The binder covers a surface of strands and loops on a sensor domain-containing protein from Mycolicibacterium, where a largely aromatic patch is bordered by acidic and polar loops.

Target sequence: MLSPEQINAAMAAGGMAVSGTDSHMSDDSGTMAPRECLAVDGAAQAPVYADSGFTDEQEMTLSEPDVIAHYAKQAVVRFVDADQAKAFYDASVRQWPACKRYTHTQTGTNWEAGPISTDGGVLSLITTQTNAQAGGWACGRALSANNNIVVDVNTCSAKPADSAVNIVKQISARIDAPPIVS

Starting 64-residue minibinder: GEARPVFQTTKFLIAELASGIIVRLDAEPDYFPGIIELLRENPEVSTPKQAKKLVEKWLREERQ

Co-folded model of the target and the binder:
Amino acid sequence: MLSPEQINAAMAAGGMAVSGTDSHMSDDSGTMAPRECLAVDGAAQAPVYADSGFTDEQEMTLSEPDVIAHYAKQAVVRFVDADQAKAFYDASVRQWPACKRYTHTQTGTNWEAGPISTDGGVLSLITTQTNAQAGGWACGRALSANNNIVVDVNTCSAKPADSAVNIVKQISARIDAPPIVS
Amino acid sequence: GEARPVFQTTKFLIAELASGIIVRLDAEPDYFPGIIELLRENPEVSTPKQAKKLVEKWLREERQ
Repeated sequence: MLSPEQINAAMAAGGMAVSGTDSHMSDDSGTMAPRECLAVDGAAQAPVYADSGFTDEQEMTLSEPDVIAHYAKQAVVRFVDADQAKAFYDASVRQWPACKRYTHTQTGTNWEAGPISTDGGVLSLITTQTNAQAGGWACGRALSANNNIVVDVNTCSAKPADSAVNIVKQISARIDAPPIVS
Repeated sequence: GEARPVFQTTKFLIAELASGIIVRLDAEPDYFPGIIELLRENPEVSTPKQAKKLVEKWLREERQ
């Protein structure tokens, strides 16, 4: 998990604070359509990870407390071993491109999913709200597998850019760095 | 302009007020359409504090 200071730096923001923490996944499948876009729409969705073999999950959401300009969700998902984490990553690389367009069903917001990238072992794309006003709204999605840990990040703003990818890379570097034992 | 939704999750709605200010409103998704209508009916509500207070009052009435 990155600190609020690190998240603010990654998103070029100054006022984001922790808005929630949890040790179990959310399930947005009842509030968006179609179902094949659930993994693209949000980080750490319970139906997406069902049958994946994950054992534990931790997540944190961040936003400004009053006037909203940014949203972030960072999640780490532990698997029994590295092979299962990699299998989830590889499955996600195959599945995310099937999502082209989706809707948040209560509010009627419409979204388009951009092309994936796997540069540097980080699966990513940008989703863009097609009926947005006032400067636009888009979300960066990023996913990686490192050892037995999947890192799953969503960052939203008027211009998320590569913030989700940068957050995944920073979390991954912490996972890969062994503690100094003396 | 007119209040509009920006983003939703199962725990909250992010909405743009008529003033253009973007706020987070904690509620279950079934209330989101009603919250948007409420904000549209009250375009003079222009700050996060005013919007949250209005929505919280409305939610208490809807939940009993």

All structures and binding effects described here are computed, and nothing is measured. Each variant mutates the working design, the best binder so far, and is compared with it.

## Loop position 10

What does p.Thr10Ser do? The modelled interaction gets stronger, and the mutation is kept. Serine, like threonine, touches and hydrogen-bonds to target Asp28, so the contacts do not explain why losing a methyl group helps.

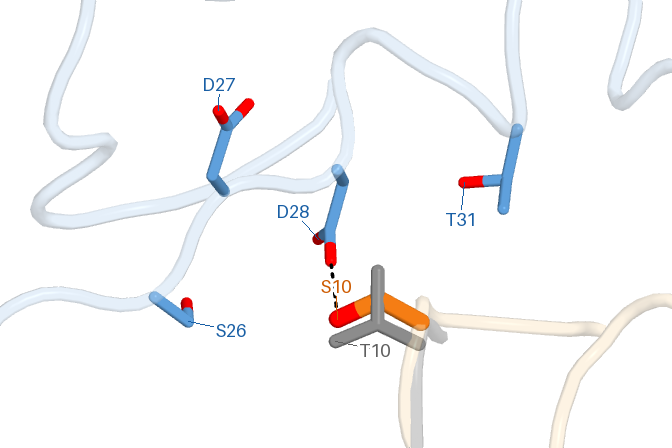
The p.Thr10Ser site near target Asp28, with the old side chain gray, the new one orange and target residues blue. In every panel, a dashed line is a polar contact in that particular model; some don't hold up in repeat predictions, and the text doesn't count them.

## Both helices

How do p.Phe32Gln and p.Pro48Phe fare together? They weaken the modelled interaction and are dropped. Binder position 32 largely loses its packing against target Gln106 and Thr107, while position 48 loses target Val67. Binder Lys52 also stops bonding to the target's Pro65 backbone. Either mutation could be responsible.

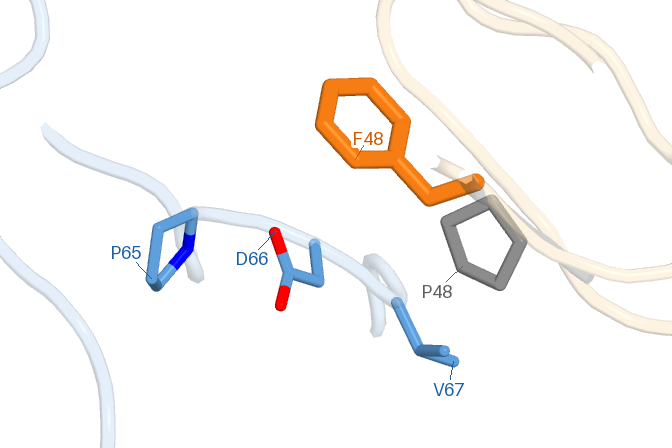
The p.Pro48Phe site beside target Pro65, Asp66 and Val67.

## Strand position 4

What follows from p.Arg4Pro? The modelled interaction gets much weaker, so arginine stays. It rests against target Gln133, whereas proline finds no lasting contact, and neighbouring binder Pro5 loses target Thr109. Consecutive prolines may distort the first strand.

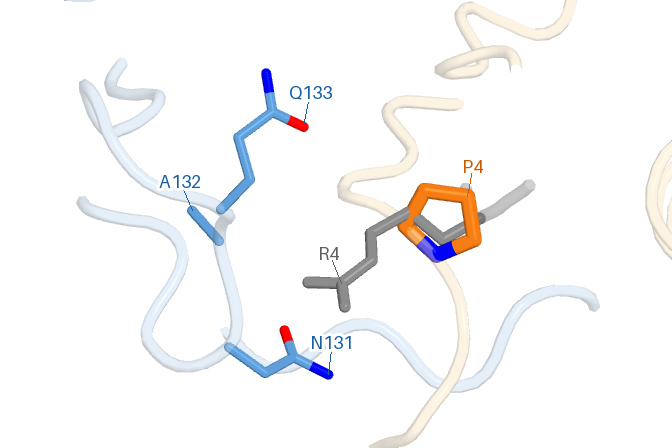
The p.Arg4Pro site with target Asn131, Ala132 and Gln133.

## Lysine at position 24

Does p.Arg24Lys, in the third strand, matter? It strengthens the modelled interaction and joins the working design. Lysine still meets target Ile68 but gives up arginine's hydrogen bond to target Ser19. Binder Phe7 gains target Cys139, suggesting that the aromatic patch may fit more snugly.

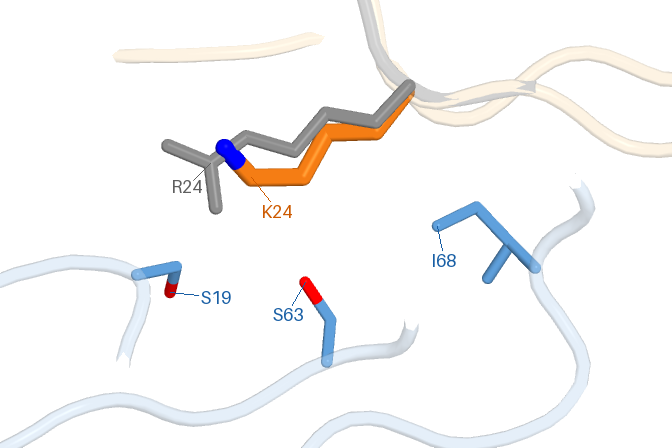
The p.Arg24Lys site with target Ser19, Ser63 and Ile68.

## Positions 9 and 24

What if p.Thr9Asn accompanies the reversal p.Lys24Arg? The modelled interaction is about the same, and neither is kept. Binder Arg24 regains target Ser19, while Asn9 in the first strand only grazes the target. Elsewhere, binder Phe7 loses target Tyr71 and binder Gln8 trades contacts, so gains and losses may cancel.

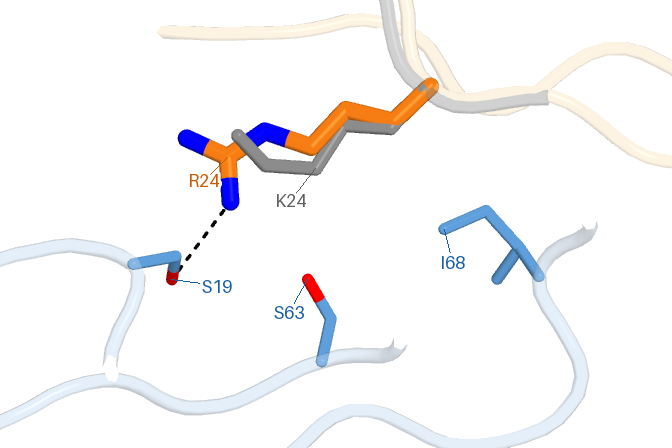
The p.Lys24Arg site near target Ser19 and Ile68.

## Strand position 5

How does the design respond to p.Pro5Asn? Its modelled interaction becomes far weaker, and proline is retained. Asparagine still touches target Thr107 and Thr109 and even hydrogen-bonds to the former. However, binder Gln8 and Phe32 lose their packing against that threonine. Proline's rigidity may hold this region in place.

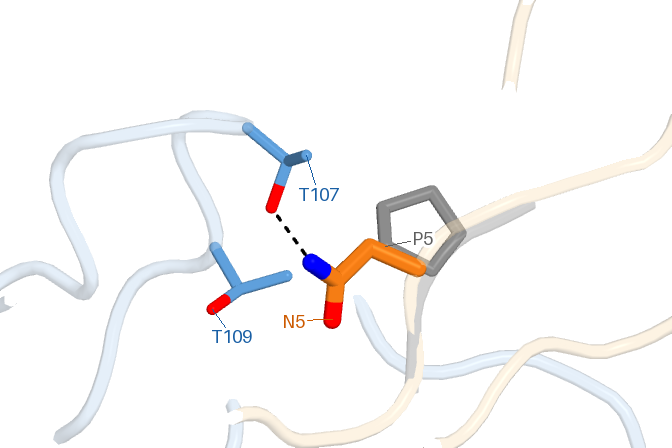
The p.Pro5Asn site beside target Thr107 and Thr109.

## Tryptophan at position 24

What comes of p.Lys24Trp? The modelled interaction is essentially unchanged, so lysine remains. Tryptophan keeps target Ile68 and adds target Ser19, Ser63 and Tyr71, but binder Phe7 loses target Trp137, perhaps offsetting the extra coverage.

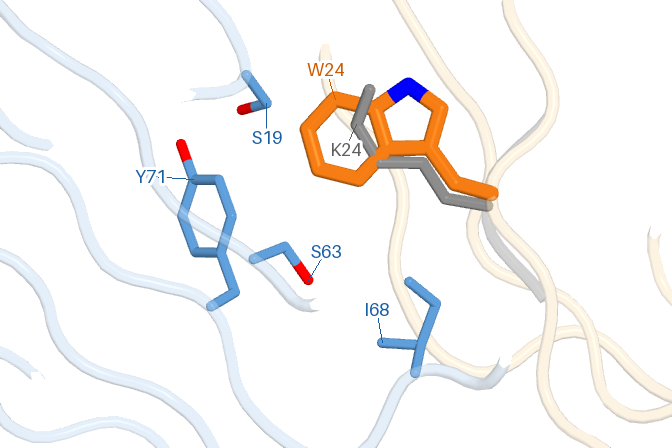
The p.Lys24Trp site among target Ser19, Ser63, Ile68 and Tyr71.

## Glycine at position 24

And p.Lys24Gly? This gives a weaker modelled interaction and is set aside. Without a side chain, glycine hardly reaches target Ile68. Arginine, lysine and tryptophan all cover that residue, which suggests that this nonpolar contact is useful.

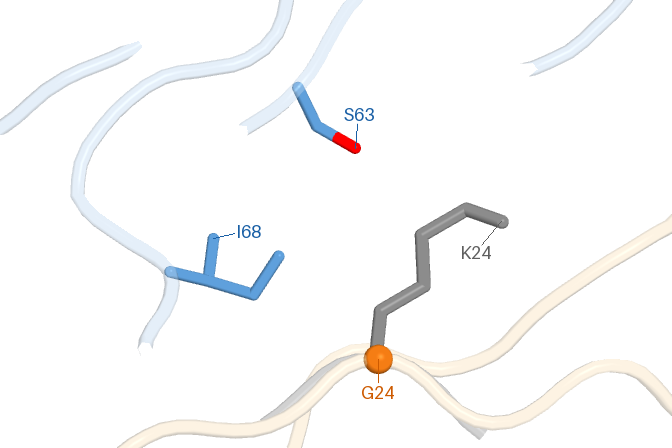
The p.Lys24Gly site near target Ser63 and Ile68.

## Helix position 48

What is the effect of p.Pro48Asn? The modelled interaction weakens, and proline stays in the second helix. Asparagine keeps target Asp66 but loses target Val67. It bonds to the target's Pro65 backbone as binder Lys52 stops doing so, apparently sacrificing hydrophobic packing merely to exchange hydrogen bonds.

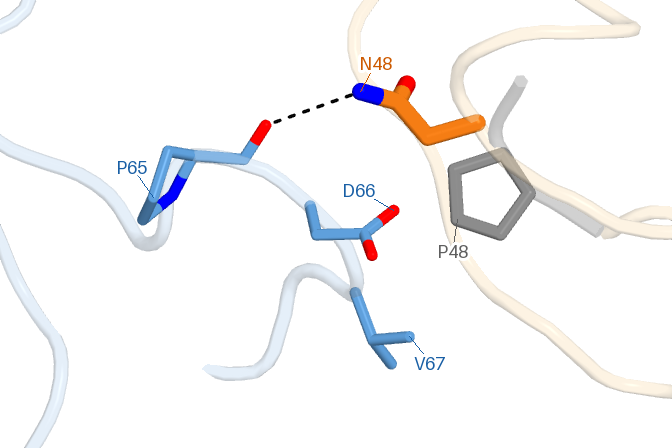
The p.Pro48Asn site with target Pro65, Asp66 and Val67.

## Aspartate at position 10

How does p.Ser10Asp fare? The variant has a weaker modelled interaction and is discarded. Aspartate gains contact with target Asp27 but places negative charge beside target Asp28, serine's hydrogen-bond partner. Binder Lys11 also loses its salt bridge to target Asp22. Repulsion from this acidic loop is a likely cause.

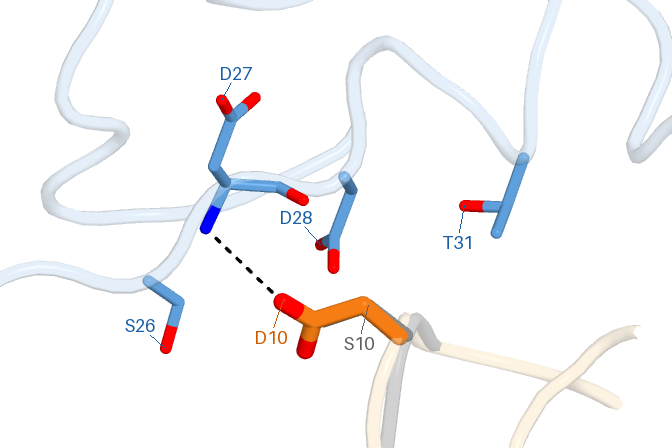
The p.Ser10Asp site beside target Asp27 and Asp28.

## Positions 8 and 48

What happens when p.Gln8His joins p.Pro48Asn? The modelled interaction gets much weaker, and both are dropped. Histidine stays against target His104, Gln106 and Thr107 with rearranged hydrogen bonds, while binder Asn48 again misses target Val67. Binder Phe7 loses target Cys139 and Cys156, and binder Ile14 loses target Ile68. Since p.Pro48Asn alone costs less, histidine probably adds to the damage.

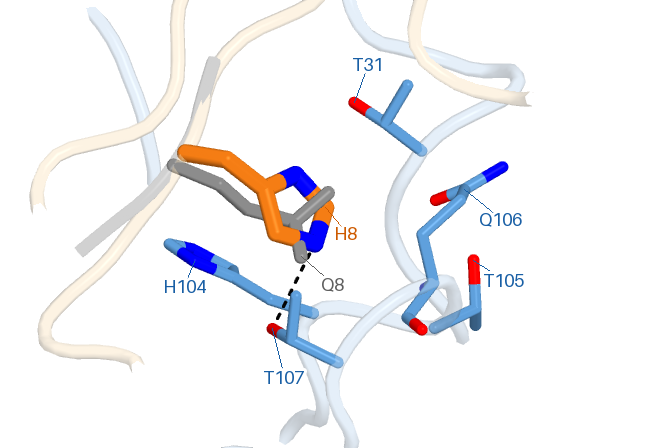
The p.Gln8His site near target His104, Gln106 and Thr107.

## Positions 11 and 14

Where do p.Lys11Glu and p.Ile14Ala lead? To a far weaker modelled interaction, so neither is adopted. The variant cannot be placed reliably on the target, leaving its contacts unknown. Glutamate may repel target Asp22, lysine's salt-bridge partner, and alanine may be too short to reach target Ile68 as isoleucine does.

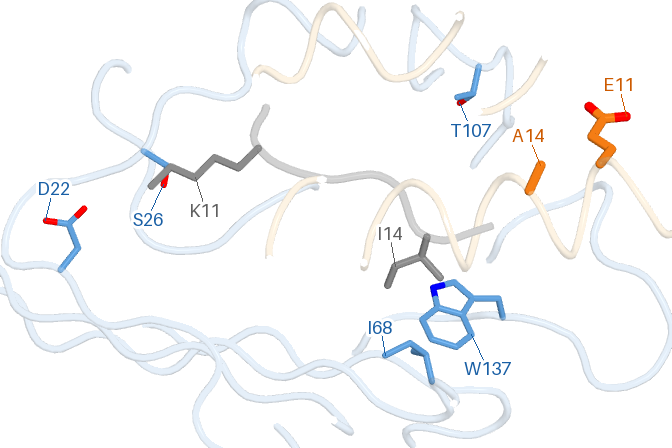
Mutations p.Lys11Glu and p.Ile14Ala laid onto the working design's pose, near target Asp22 and Ile68.

## Strand position 9

Does p.Thr9His make a difference? Yes, the modelled interaction is much weaker, and threonine stays. Both residues only brush the target, near its Asp28. Binder Phe7 loses target Cys139 and binder Ser10 loses packing against target Asp28, so the bulkier ring may disturb its neighbours.

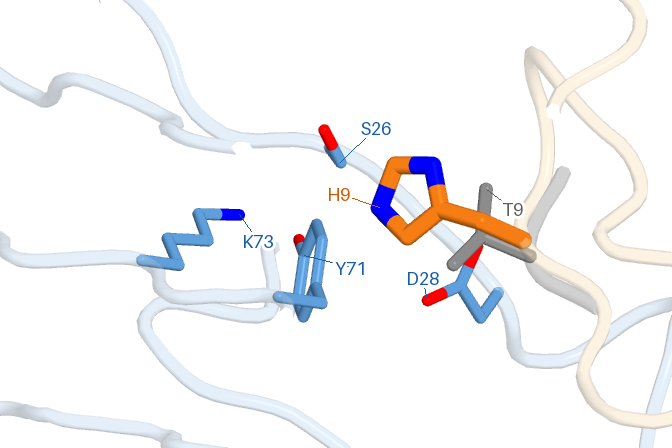
The p.Thr9His site with target Ser26, Asp28, Tyr71 and Lys73.

## Helix position 29

What does p.Pro29Arg bring? It greatly weakens the modelled interaction and is rejected. Proline in the first helix nestles against target Thr31 and Gln106. The variant has no dependable predicted arrangement, so a poor fit for the long, charged arginine is only a guess.

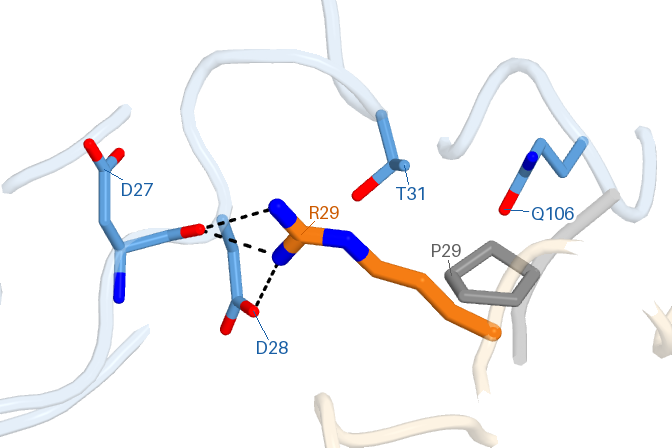
The p.Pro29Arg site near target Thr31 and Gln106.

## Strand position 12

How does p.Phe12Trp compare? The modelled interaction gets weaker, leaving phenylalanine in the second strand. Both rings lie against target Tyr71, and the contacts offer no explanation for the difference.

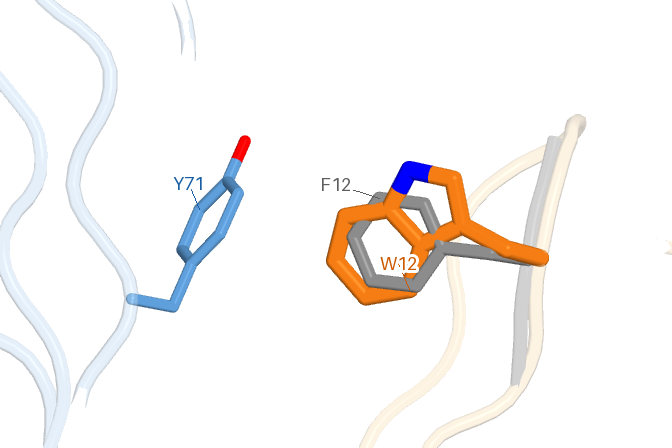
The p.Phe12Trp site beside target Tyr71.

## Positions 14 and 36

What results from pairing p.Ile14Phe with p.Ile36Leu? The modelled interaction gets stronger, and both enter the working design. In the second strand, binder Phe14 keeps target Ile68 and adds target Tyr71 and Trp137. In the first helix, binder Leu36 reaches target Thr107, where isoleucine has no stable contact. Fuller packing probably helps, though neither mutation can be credited alone.

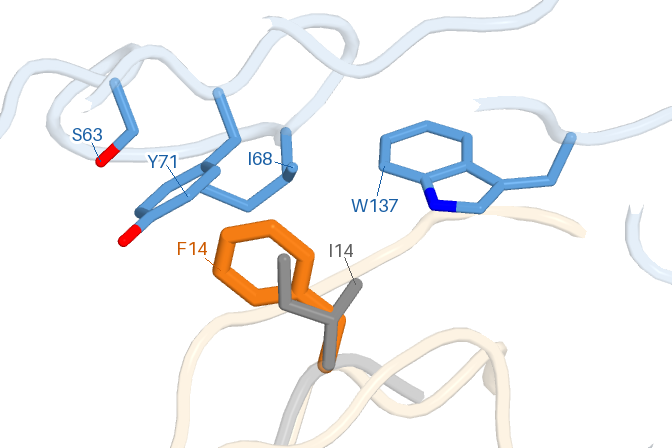
The p.Ile14Phe site among target Ile68, Tyr71 and Trp137.

## Strand position 21

What changes with p.Ile21Lys? The modelled interaction holds roughly level, and isoleucine is retained. Both residues lean on target Val67, so lysine's hydrocarbon stem can apparently stand in for isoleucine.

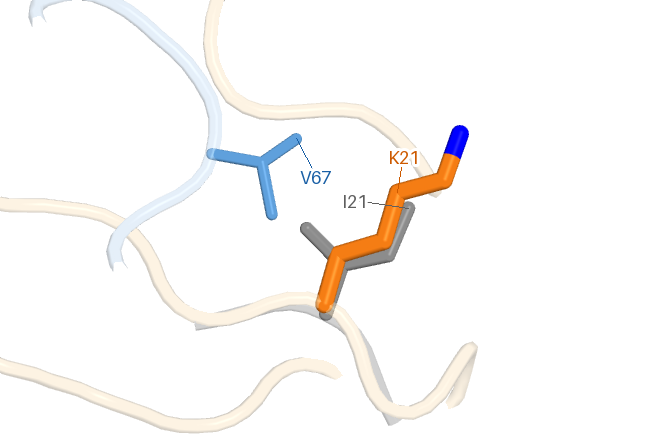
The p.Ile21Lys site beside target Val67.

## What the target favors

The best design carries p.Thr10Ser, p.Ile14Phe, p.Arg24Lys and p.Ile36Leu. Its modelled interaction is much stronger than the starting design's, and its interface is confidently predicted.

Its sequence: GEARPVFQTSKFLFAELASGIIVKLDAEPDYFPGILELLRENPEVSTPKQAKKLVEKWLREERQ

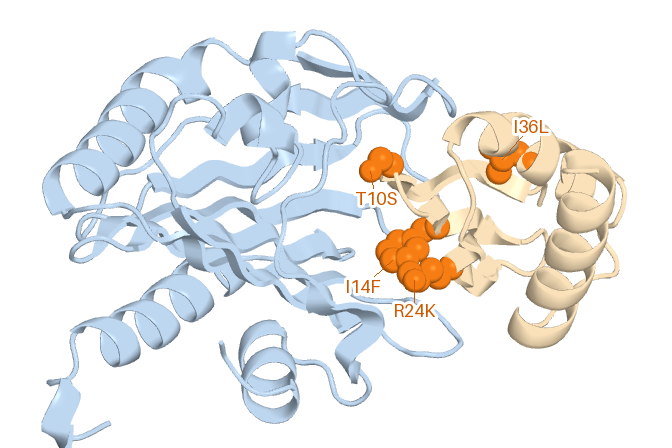
The whole complex, with the target pale blue, the binder pale orange and mutated side chains as orange spheres.

The predictions favor an aromatic core. Binder Phe7 sits among target Tyr71, His104, Trp111, Trp137, Cys139 and Cys156, supported by binder Phe12 and Phe14. The binder's third strand pairs with the target's Ile68 backbone through Ile22, and position 24 does best with a side chain long enough to cover that target residue, such as lysine.

Around the core, they favor binder Pro5, Gln8, Pro29, Phe32 and Leu36 along the target's Gln106 and Thr107 loop, binder Arg4 against target Gln133, and binder Pro48 against target Val67. Facing the target's aspartates, the binder's small, polar Ser10 and positive Lys11 are preferred.

They disfavor negative charge near those aspartates, histidine at binder position 9, tryptophan at 12, proline at 4, glycine at 24, and the tested replacements of interface prolines. An added hydrogen bond is not expected to help when it costs established packing.